# A helical minibinder for an NYN domain-containing protein

How can a small protein hold a surface that is both oily and charged? Our site, on an NYN domain-containing protein from a Candidatus Nealsonbacteria bacterium, sets aromatic rings among acidic side chains. A binder has to cover the rings without stranding charges away from water.

The target sequence: MKYLLLLYLIQPYIDVFIGEEPPDVKKKFAALYKKIVRERYPGFQVVCVFFSKPSEKKEPDLSQKWDIFSLEESYTIEACGVTFADHCDNQTYPKENDILELCPGPIDELIVSGFHFSDCVEKIAKFAHKQGIQVFVDEDLTELFFYGIKMGVPISREASIRRTKKLFRESLLLDFVRENRKGRPWLVQL

The starting binder, 66 residues long: MPDLEAMTREELVELANRLYRENNFAIDRLYLEGTEEAAEEMRRVKAQFAANMDQIFARLDELRRQ

Predicted structure:
């Protein structure tokens, strides 16, 4: 099975990057994010991971879900085992294997996206790579998307890979991404 | 900020990643606080983060030219 893992698409994280944008721009971002999920990864099972409810660690806390990003019936909706408050207050992280187990059965390919590029996204991608899983990060579907959306993001997977490889900019974000790719095979799709 | 000239490329990248994570936690806590004072502090924290990252990547550029 091929899985697209969407980590922590929650309103607090969204507000940090686009909270000050006009409502129509926010709707456009959510629609474009959804379009990429749908069209770049046909045939992938989408797994949306949220922080856990304080009252029940197995139940996802949807009270903080990115409000205008609709969850399709085909998506699986899962809890990571850690509450948002505990993560923020104590820097608590779920065990990486517990996250991978939210993708049941053999993993033929894993695409990791969501929040945050060099934090939870990195932790899961690195662990999956160490397990021998074919894993990649879709950088356009992390918070890097919110930095790049005004500059155009191609929908097709092939065009996104070509654009990212050829992108040469003097922006801090591009330099940060470029330096991180060195020694991180999950950031380089071939 | 540590002494960037004493750091390897790998150490500089890991410092950048650590500052990125610390900035995210600081911003998240200020967001949850929700006051006007917290919003002002968020702007200051974001500006300081950007300045620190500029220094790290300037140093990485110097190492790349060696």
């Amino acid at each position: 099975m091929k899985y697209l893992l969407l980590l922590y698409l929650i309103q607090p994280y969204i507000d940090v990057f686009i909270g000050e944008e006009p409502p129509d721009v926010k709707k456009k971002f959510a629609a474009l994010y959804k379009k990429i999920v749908r069209e770049r990864y046909p045939g992938f099972q989408v797994v949306c991971v949220f922080f856990s409810k304080p009252s029940e660690k197995k139940e996802p806390d949807l009270s903080q879900k990115w409000d205008i990003f609709s969850l399709e019936e085909s998506y699986t909706i899962e809890a990571c085992g850690v509450t948002f408050a505990d993560h923020c207050d104590n820097q608590t992280y779920p065990k990486e294997n517990d996250i991978l187990e939210l993708c049941p059965g053999p993993i033929d390919e894993l695409i990791v996206s969501g929040f945050h590029f060099s934090d939870c996204v990195e932790k899961i991608a690195k662990f999956a790579h160490k397990q021998g899983i074919q894993v990649f990060v879709d950088e356009d579907l992390t918070e890097l998307f919110f930095y790049g959306i005004k500059m155009g993001v191609p929908i097709s997977r092939e065009a996104s890979i070509r654009r990212t490889k050829k992108l040469f900019r003097e922006s801090l974000l591009l330099d940060f991404v470029r330096e991180n790719r060195k020694g991180r095979p999950w950031l380089v799709q071939l | 900020m540590p002494d960037l000239e004493a750091m390897t490329r790998e150490e500089l990248v890991e410092l950048a990643n650590r500052l990125y994570r610390e900035n995210n936690f600081a911003i998240d806590r200020l967001y949850l606080e929700g006051t006007e004072e917290a919003a002002e502090e968020m702007r200051r924290v974001k500006a300081q983060f950007a300045a620190n990252m500029d220094q790290i990547f300037a140093r990485l550029d110097e190492l790349r030219r060696q």

All structures and binding effects here are model predictions, and experiments might tell a different story.

The binder's first helix runs from the target's F176 past H116 to C88, while its second helix touches F176 and V16. Each trial alters the parent sequence, our best design so far, which is replaced only when a variant ranks better. Substitutions always refer to the binder.

## 1. R9Y/N17V/N24S/F57K

This set is predicted to impair binding severely. In the parent, N17 hydrogen-bonds to the target's N180, N24 rests on its H116, F57 lies against its F176, and R9 grazes its E179. Valine cannot make that hydrogen bond, and lysine replaces a ring with a charge. Either could matter, but the variant has no reliable pose, so we cannot assign blame.

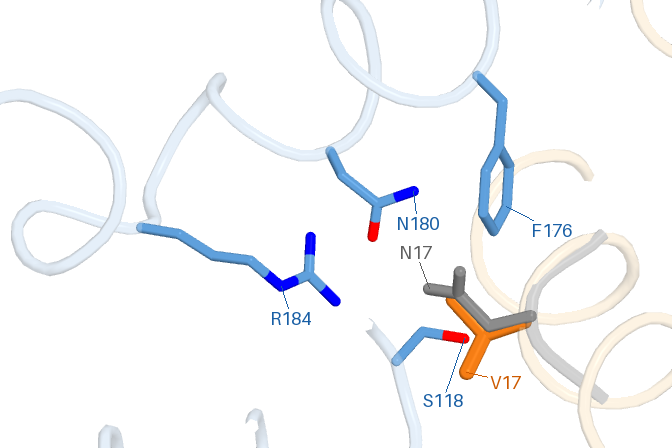
N17V, overlaid on the parent's pose near target S118, F176, N180 and R184, with the old side chain gray, the new one orange and target residues blue. In every panel, a dashed line is a polar contact in that particular model; the text counts only contacts that most of the models share.

## 2. R29K/Y31W/K46L

The variant is a much poorer predicted binder. The parent's Y31 sits on the target's P12 and hydrogen-bonds to its D15, while K46 bonds to the backbone of target V16. R29 only skims target C88 and D89. Tryptophan lacks the hydroxyl and leucine the amine, although without a dependable pose these remain suspects.

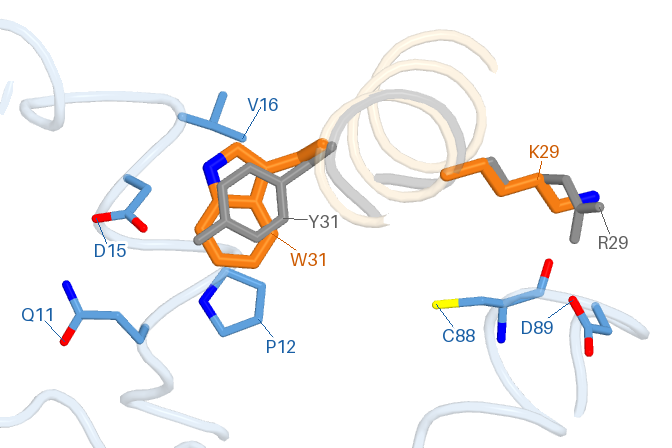
Y31W and R29K, overlaid on the parent's pose near target P12, D15, C88 and D89.

## 3. K46I

Alone, K46I is predicted to be very damaging, and no convincing complex forms. Isoleucine, like leucine before it, cannot offer a side-chain hydrogen bond to the backbone of target V16. We can infer that this second-helix position benefits from lysine's reach or its polar tip.

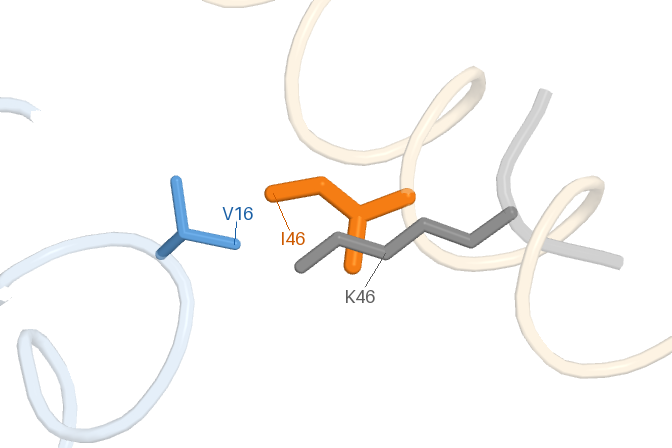
K46I beside target V16.

## 4. A16M/Y20F/A50L/L60Y

Together these rank far worse, with no trustworthy pose. Y20F removes the hydroxyl that bonds to the target's E143, from a ring lying on its H116. A16M adds bulk where alanine already meets target F176, so crowding is possible. A50 has no lasting contact, and L60 only brushes target E179.

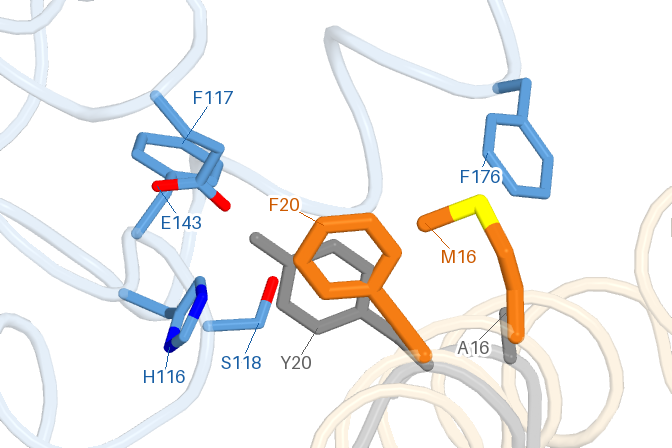
Y20F and A16M near target H116, E143 and F176.

## 5. L60M

L60M is predicted to improve binding, and it enters the parent sequence. Where leucine hardly reached the target's E179, methionine settles against its D175 and F176. Nearby, the binder's F57 gains contact with target L173. A longer, unbranched side chain probably lets the second helix cover this patch more closely.

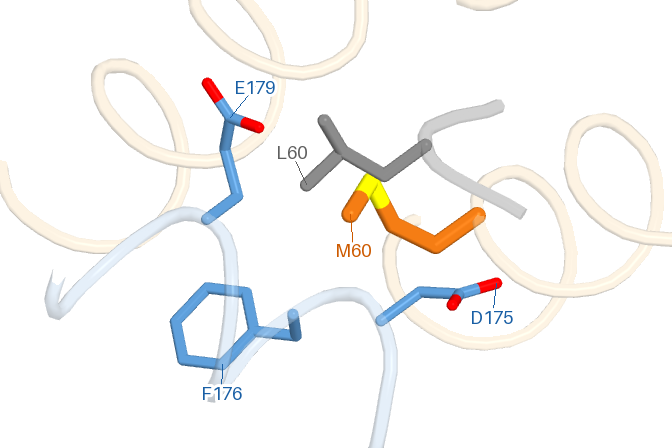
L60M near target D175, F176 and E179.

## 6. R21Y/D28L/F57N

This combination is predicted to be very harmful, leaving the binder without a credible placement. In the parent, R21 lies against the target's acidic D119, D28 against its F84 and C88, and F57 against its L173 and F176. Losing the positive charge or the hydrophobic ring could be costly, as could leucine's bulk, but we cannot separate them.

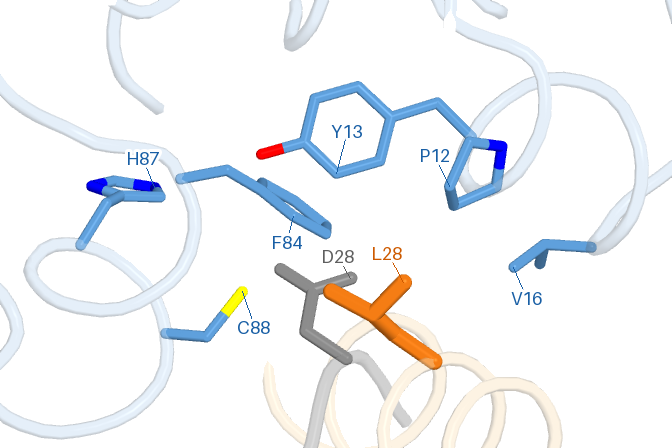
D28L near target F84, H87 and C88.

## 7. E10D/V13E/N24P

The variant ranks far worse, and its pose is unresolved. V13 normally nestles among the target's F176, E179 and N180, so glutamate would bring an acid next to an acid. Proline at 24 could distort the first helix where it meets target H116. E10 makes only glancing contact with target E179.

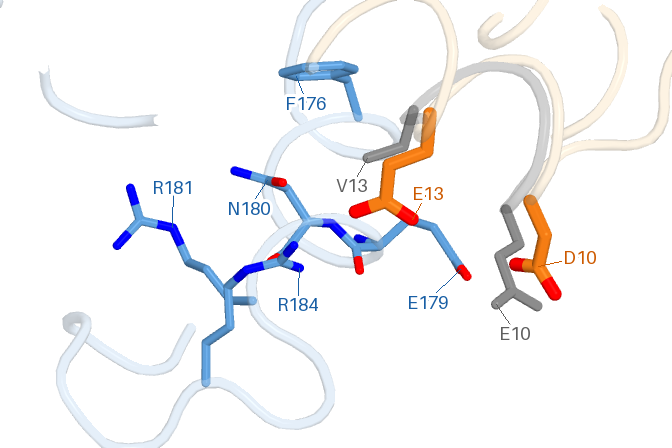
V13E and E10D, overlaid on the parent's pose near target F176, E179 and N180.

## 8. D28E

D28E is predicted to impair binding sharply. Aspartate touches the target's F84 and C88, whereas glutamate keeps C88 but trades F84 for target Y13. The charge is the same and the chain is just one methylene longer, which suggests that this spot has little room for a larger side chain.

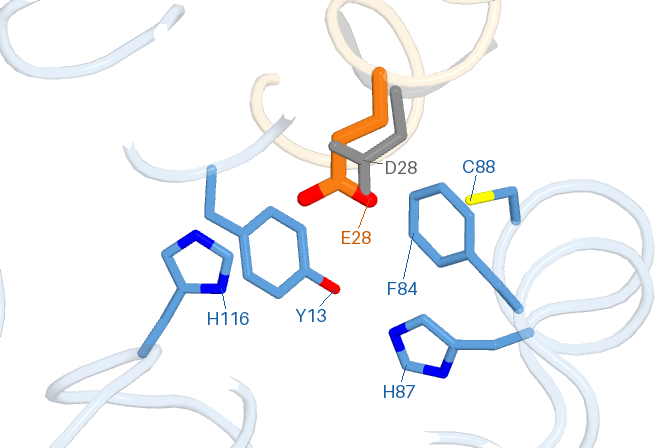
D28E near target Y13, F84 and C88.

## 9. F25V/Y31V/M60I

Here we get a far poorer predicted binder with no reliable pose. F25 spreads across the target's H87, C88, Q91 and Y93, Y31 meets its P12 and D15, and M60 covers its D175 and F176. Each replacement is shorter and branches close to the backbone, so together they may leave gaps along the interface.

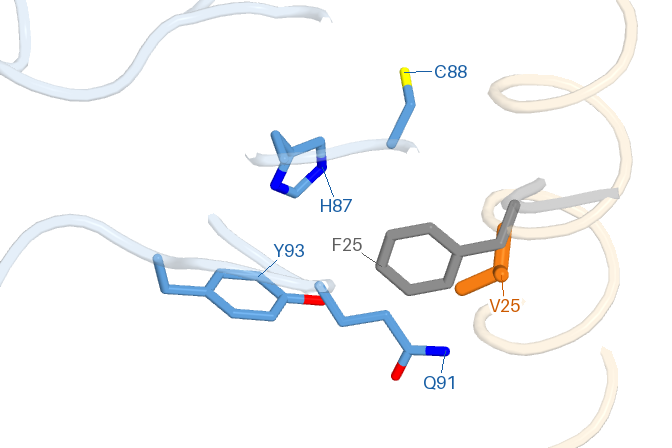
F25V near target H87, C88, Q91 and Y93.

## 10. R9N

R9N is predicted to be strongly damaging. In the current parent, R9 forms a salt bridge with the target's D175 and leans on its E179. Asparagine keeps only the E179 contact. The lost charge pair may matter in this particular sequence, though that need not make it a general requirement.

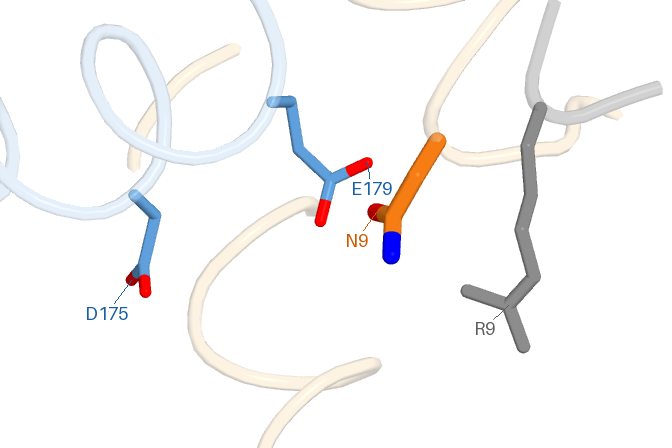
R9N near target D175 and E179.

## 11. R9H

R9H also ranks far worse. Histidine, shorter and mostly uncharged, loses the bridge to the target's D175 and scarcely reaches its E179. In this parent, neither replacement appears to make up for what arginine provides.

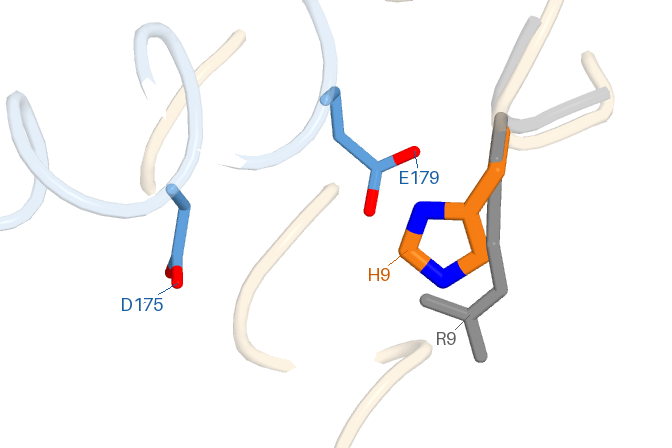
R9H near target D175 and E179.

## 12. N17D/Y20N/F25Y/I27D

The set is predicted to be highly harmful, and no dependable complex emerges. N17D puts an acid beside the target's S118 and N180, and Y20N removes the ring contacting its H116 and E143. F25Y adds a hydroxyl near target H87 and Y93, while I27D places a charge at a faint contact with target V16. Any of these could contribute.

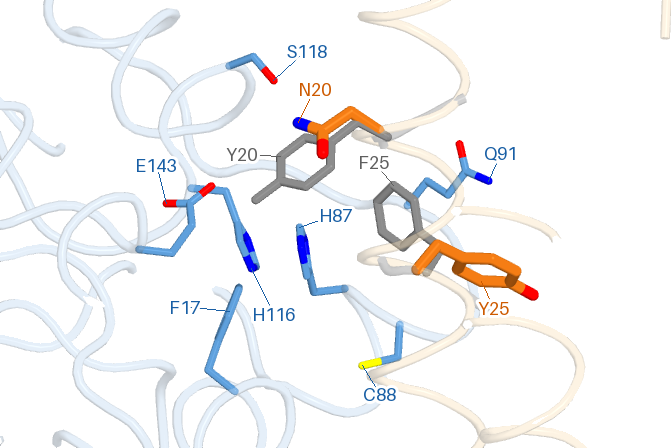
F25Y and Y20N, overlaid on the parent's pose near target H87, C88, H116 and E143.

## 13. R9S/N17K/R18E

This trio is predicted to be advantageous and becomes the parent sequence. K17 keeps asparagine's contact with the target's S118 and hydrogen bond to its N180, then adds packing on its F176 and a salt bridge to its E122, despite approaching its positive R184. Binder Y20 now touches target F117, and binder R21 hydrogen-bonds to target Q91. Position 18 has no lasting contact before or after.

S9 touches target E179 but gives up the D175 bridge, so that bridge is evidently dispensable in this setting. Lysine's new interactions plausibly compensate, although no trial isolates them.

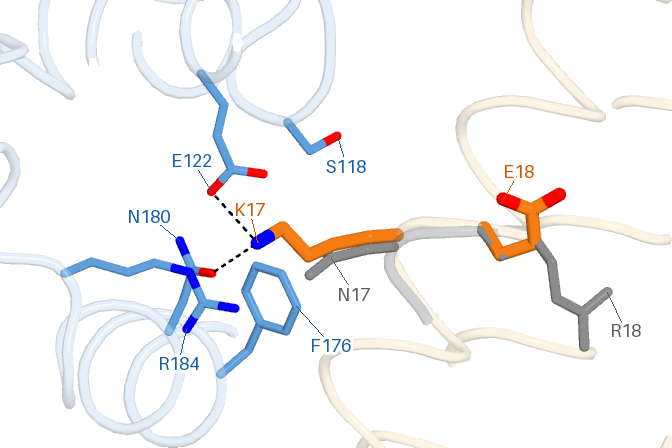
N17K and R18E near target S118, E122, F176, N180 and R184.

## 14. S9R/N24D/M60L

These substitutions are predicted to impair binding greatly, and the pose becomes uncertain. Arginine returns in place of the serine beside target E179. Leucine replaces the methionine now spanning target D175, F176 and E179, undoing an earlier gain. N24D introduces a charge against target H116, which could add to the cost.

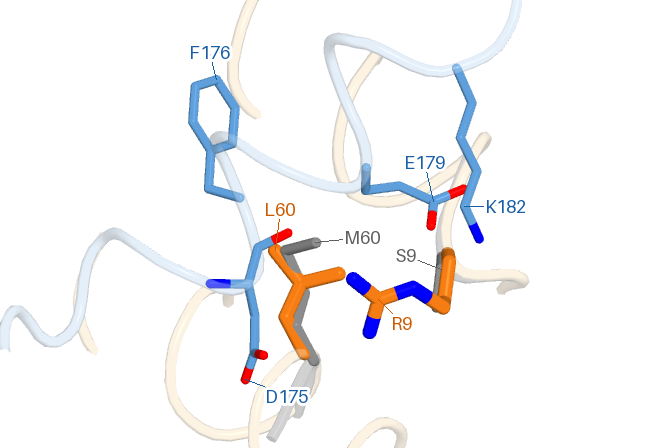
M60L and S9R, overlaid on the parent's pose near target D175, F176 and E179.

## 15. S9D/E10D/F25Y

The result is a much poorer predicted binder, lacking a convincing pose. Positions 9 and 10 both neighbor the target's E179, so an added acid invites repulsion. Tyrosine at 25 must also accommodate a hydroxyl among target H87, C88, Q91 and Y93. Both variants carrying F25Y fare badly, but it is never tested alone.

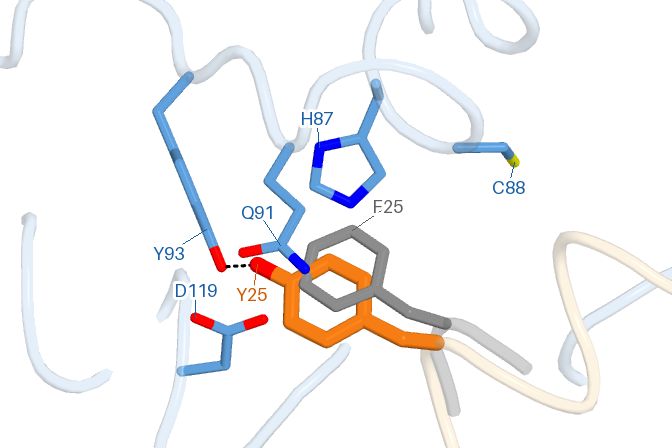
F25Y near target H87, C88, Q91 and Y93.

## 16. A26E/D28G/D54L/D61E

This group ranks better and is carried forward. G28 only grazes the target's F84 and C88, where aspartate pressed against them, and binder L32 loses its contact with C88. D61 sat close to the like-charged target D175, which E61 just skims. Positions 26 and 54 make no sustained contact either way. Relief of crowding at 28 would fit the glutamate result, and reduced repulsion at 61 may help, but the credit belongs to the group.

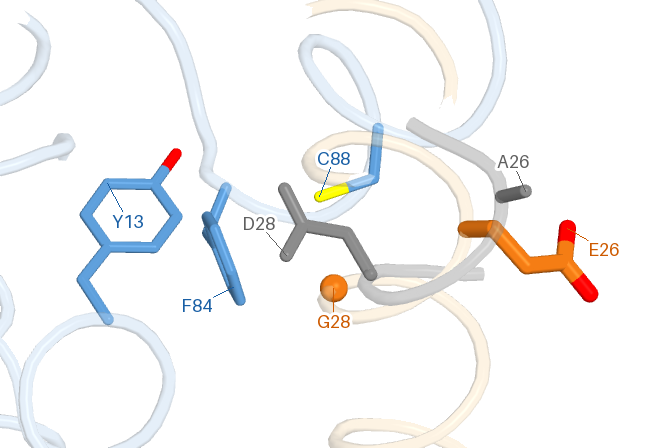
D28G and A26E near target Y13, F84 and C88.

## What the target asks of a binder

The best design overall carries R9S/N17K/R18E/A26E/D28G/D54L/L60M/D61E. It ranks far better than the start, and its interface is predicted with confidence.

Its sequence: MPDLEAMTSEELVELAKELYRENNFEIGRLYLEGTEEAAEEMRRVKAQFAANMLQIFARMEELRRQ

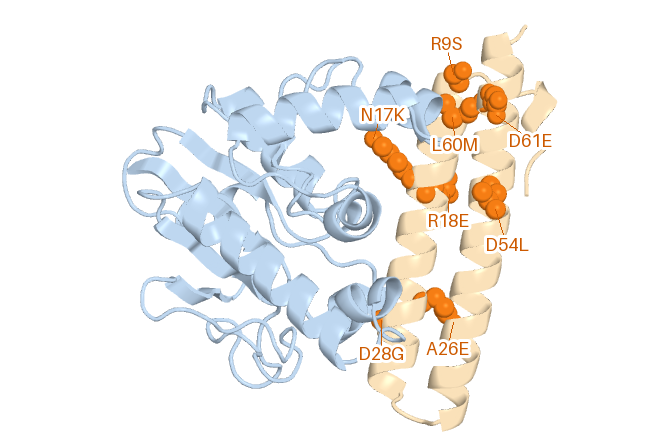
The whole final complex, with the target pale blue, the binder pale orange and side chains that differ from the start as orange spheres.

The predictions favor hydrophobic cover for the target's F176, supplied by binder V13, A16, F57 and M60. Methionine's advantage over leucine at 60 is the one gain shown in isolation. Along the first helix, the favored design has lysine at 17 for target E122 and N180, tyrosine at 20 for target H116 and E143, and asparagine at 24 to hydrogen-bond with target H116. Phenylalanine at 25 covers the target's patch from H87 to Y93, and tyrosine at 31 rests on its P12. Support for these choices comes from contacts and grouped substitutions.

Binder E14 and R64 add salt bridges to target R184 and D175. Lysine at 46 is preferred to isoleucine, though it ends up only packing on target V16. Position 28 seems to want a small side chain, and position 9 depends on its context.

The predictions argue against lengthening residue 28 and, less directly, against stripping away the aromatic rings, putting proline in the first helix, or adding acids beside the target's E179.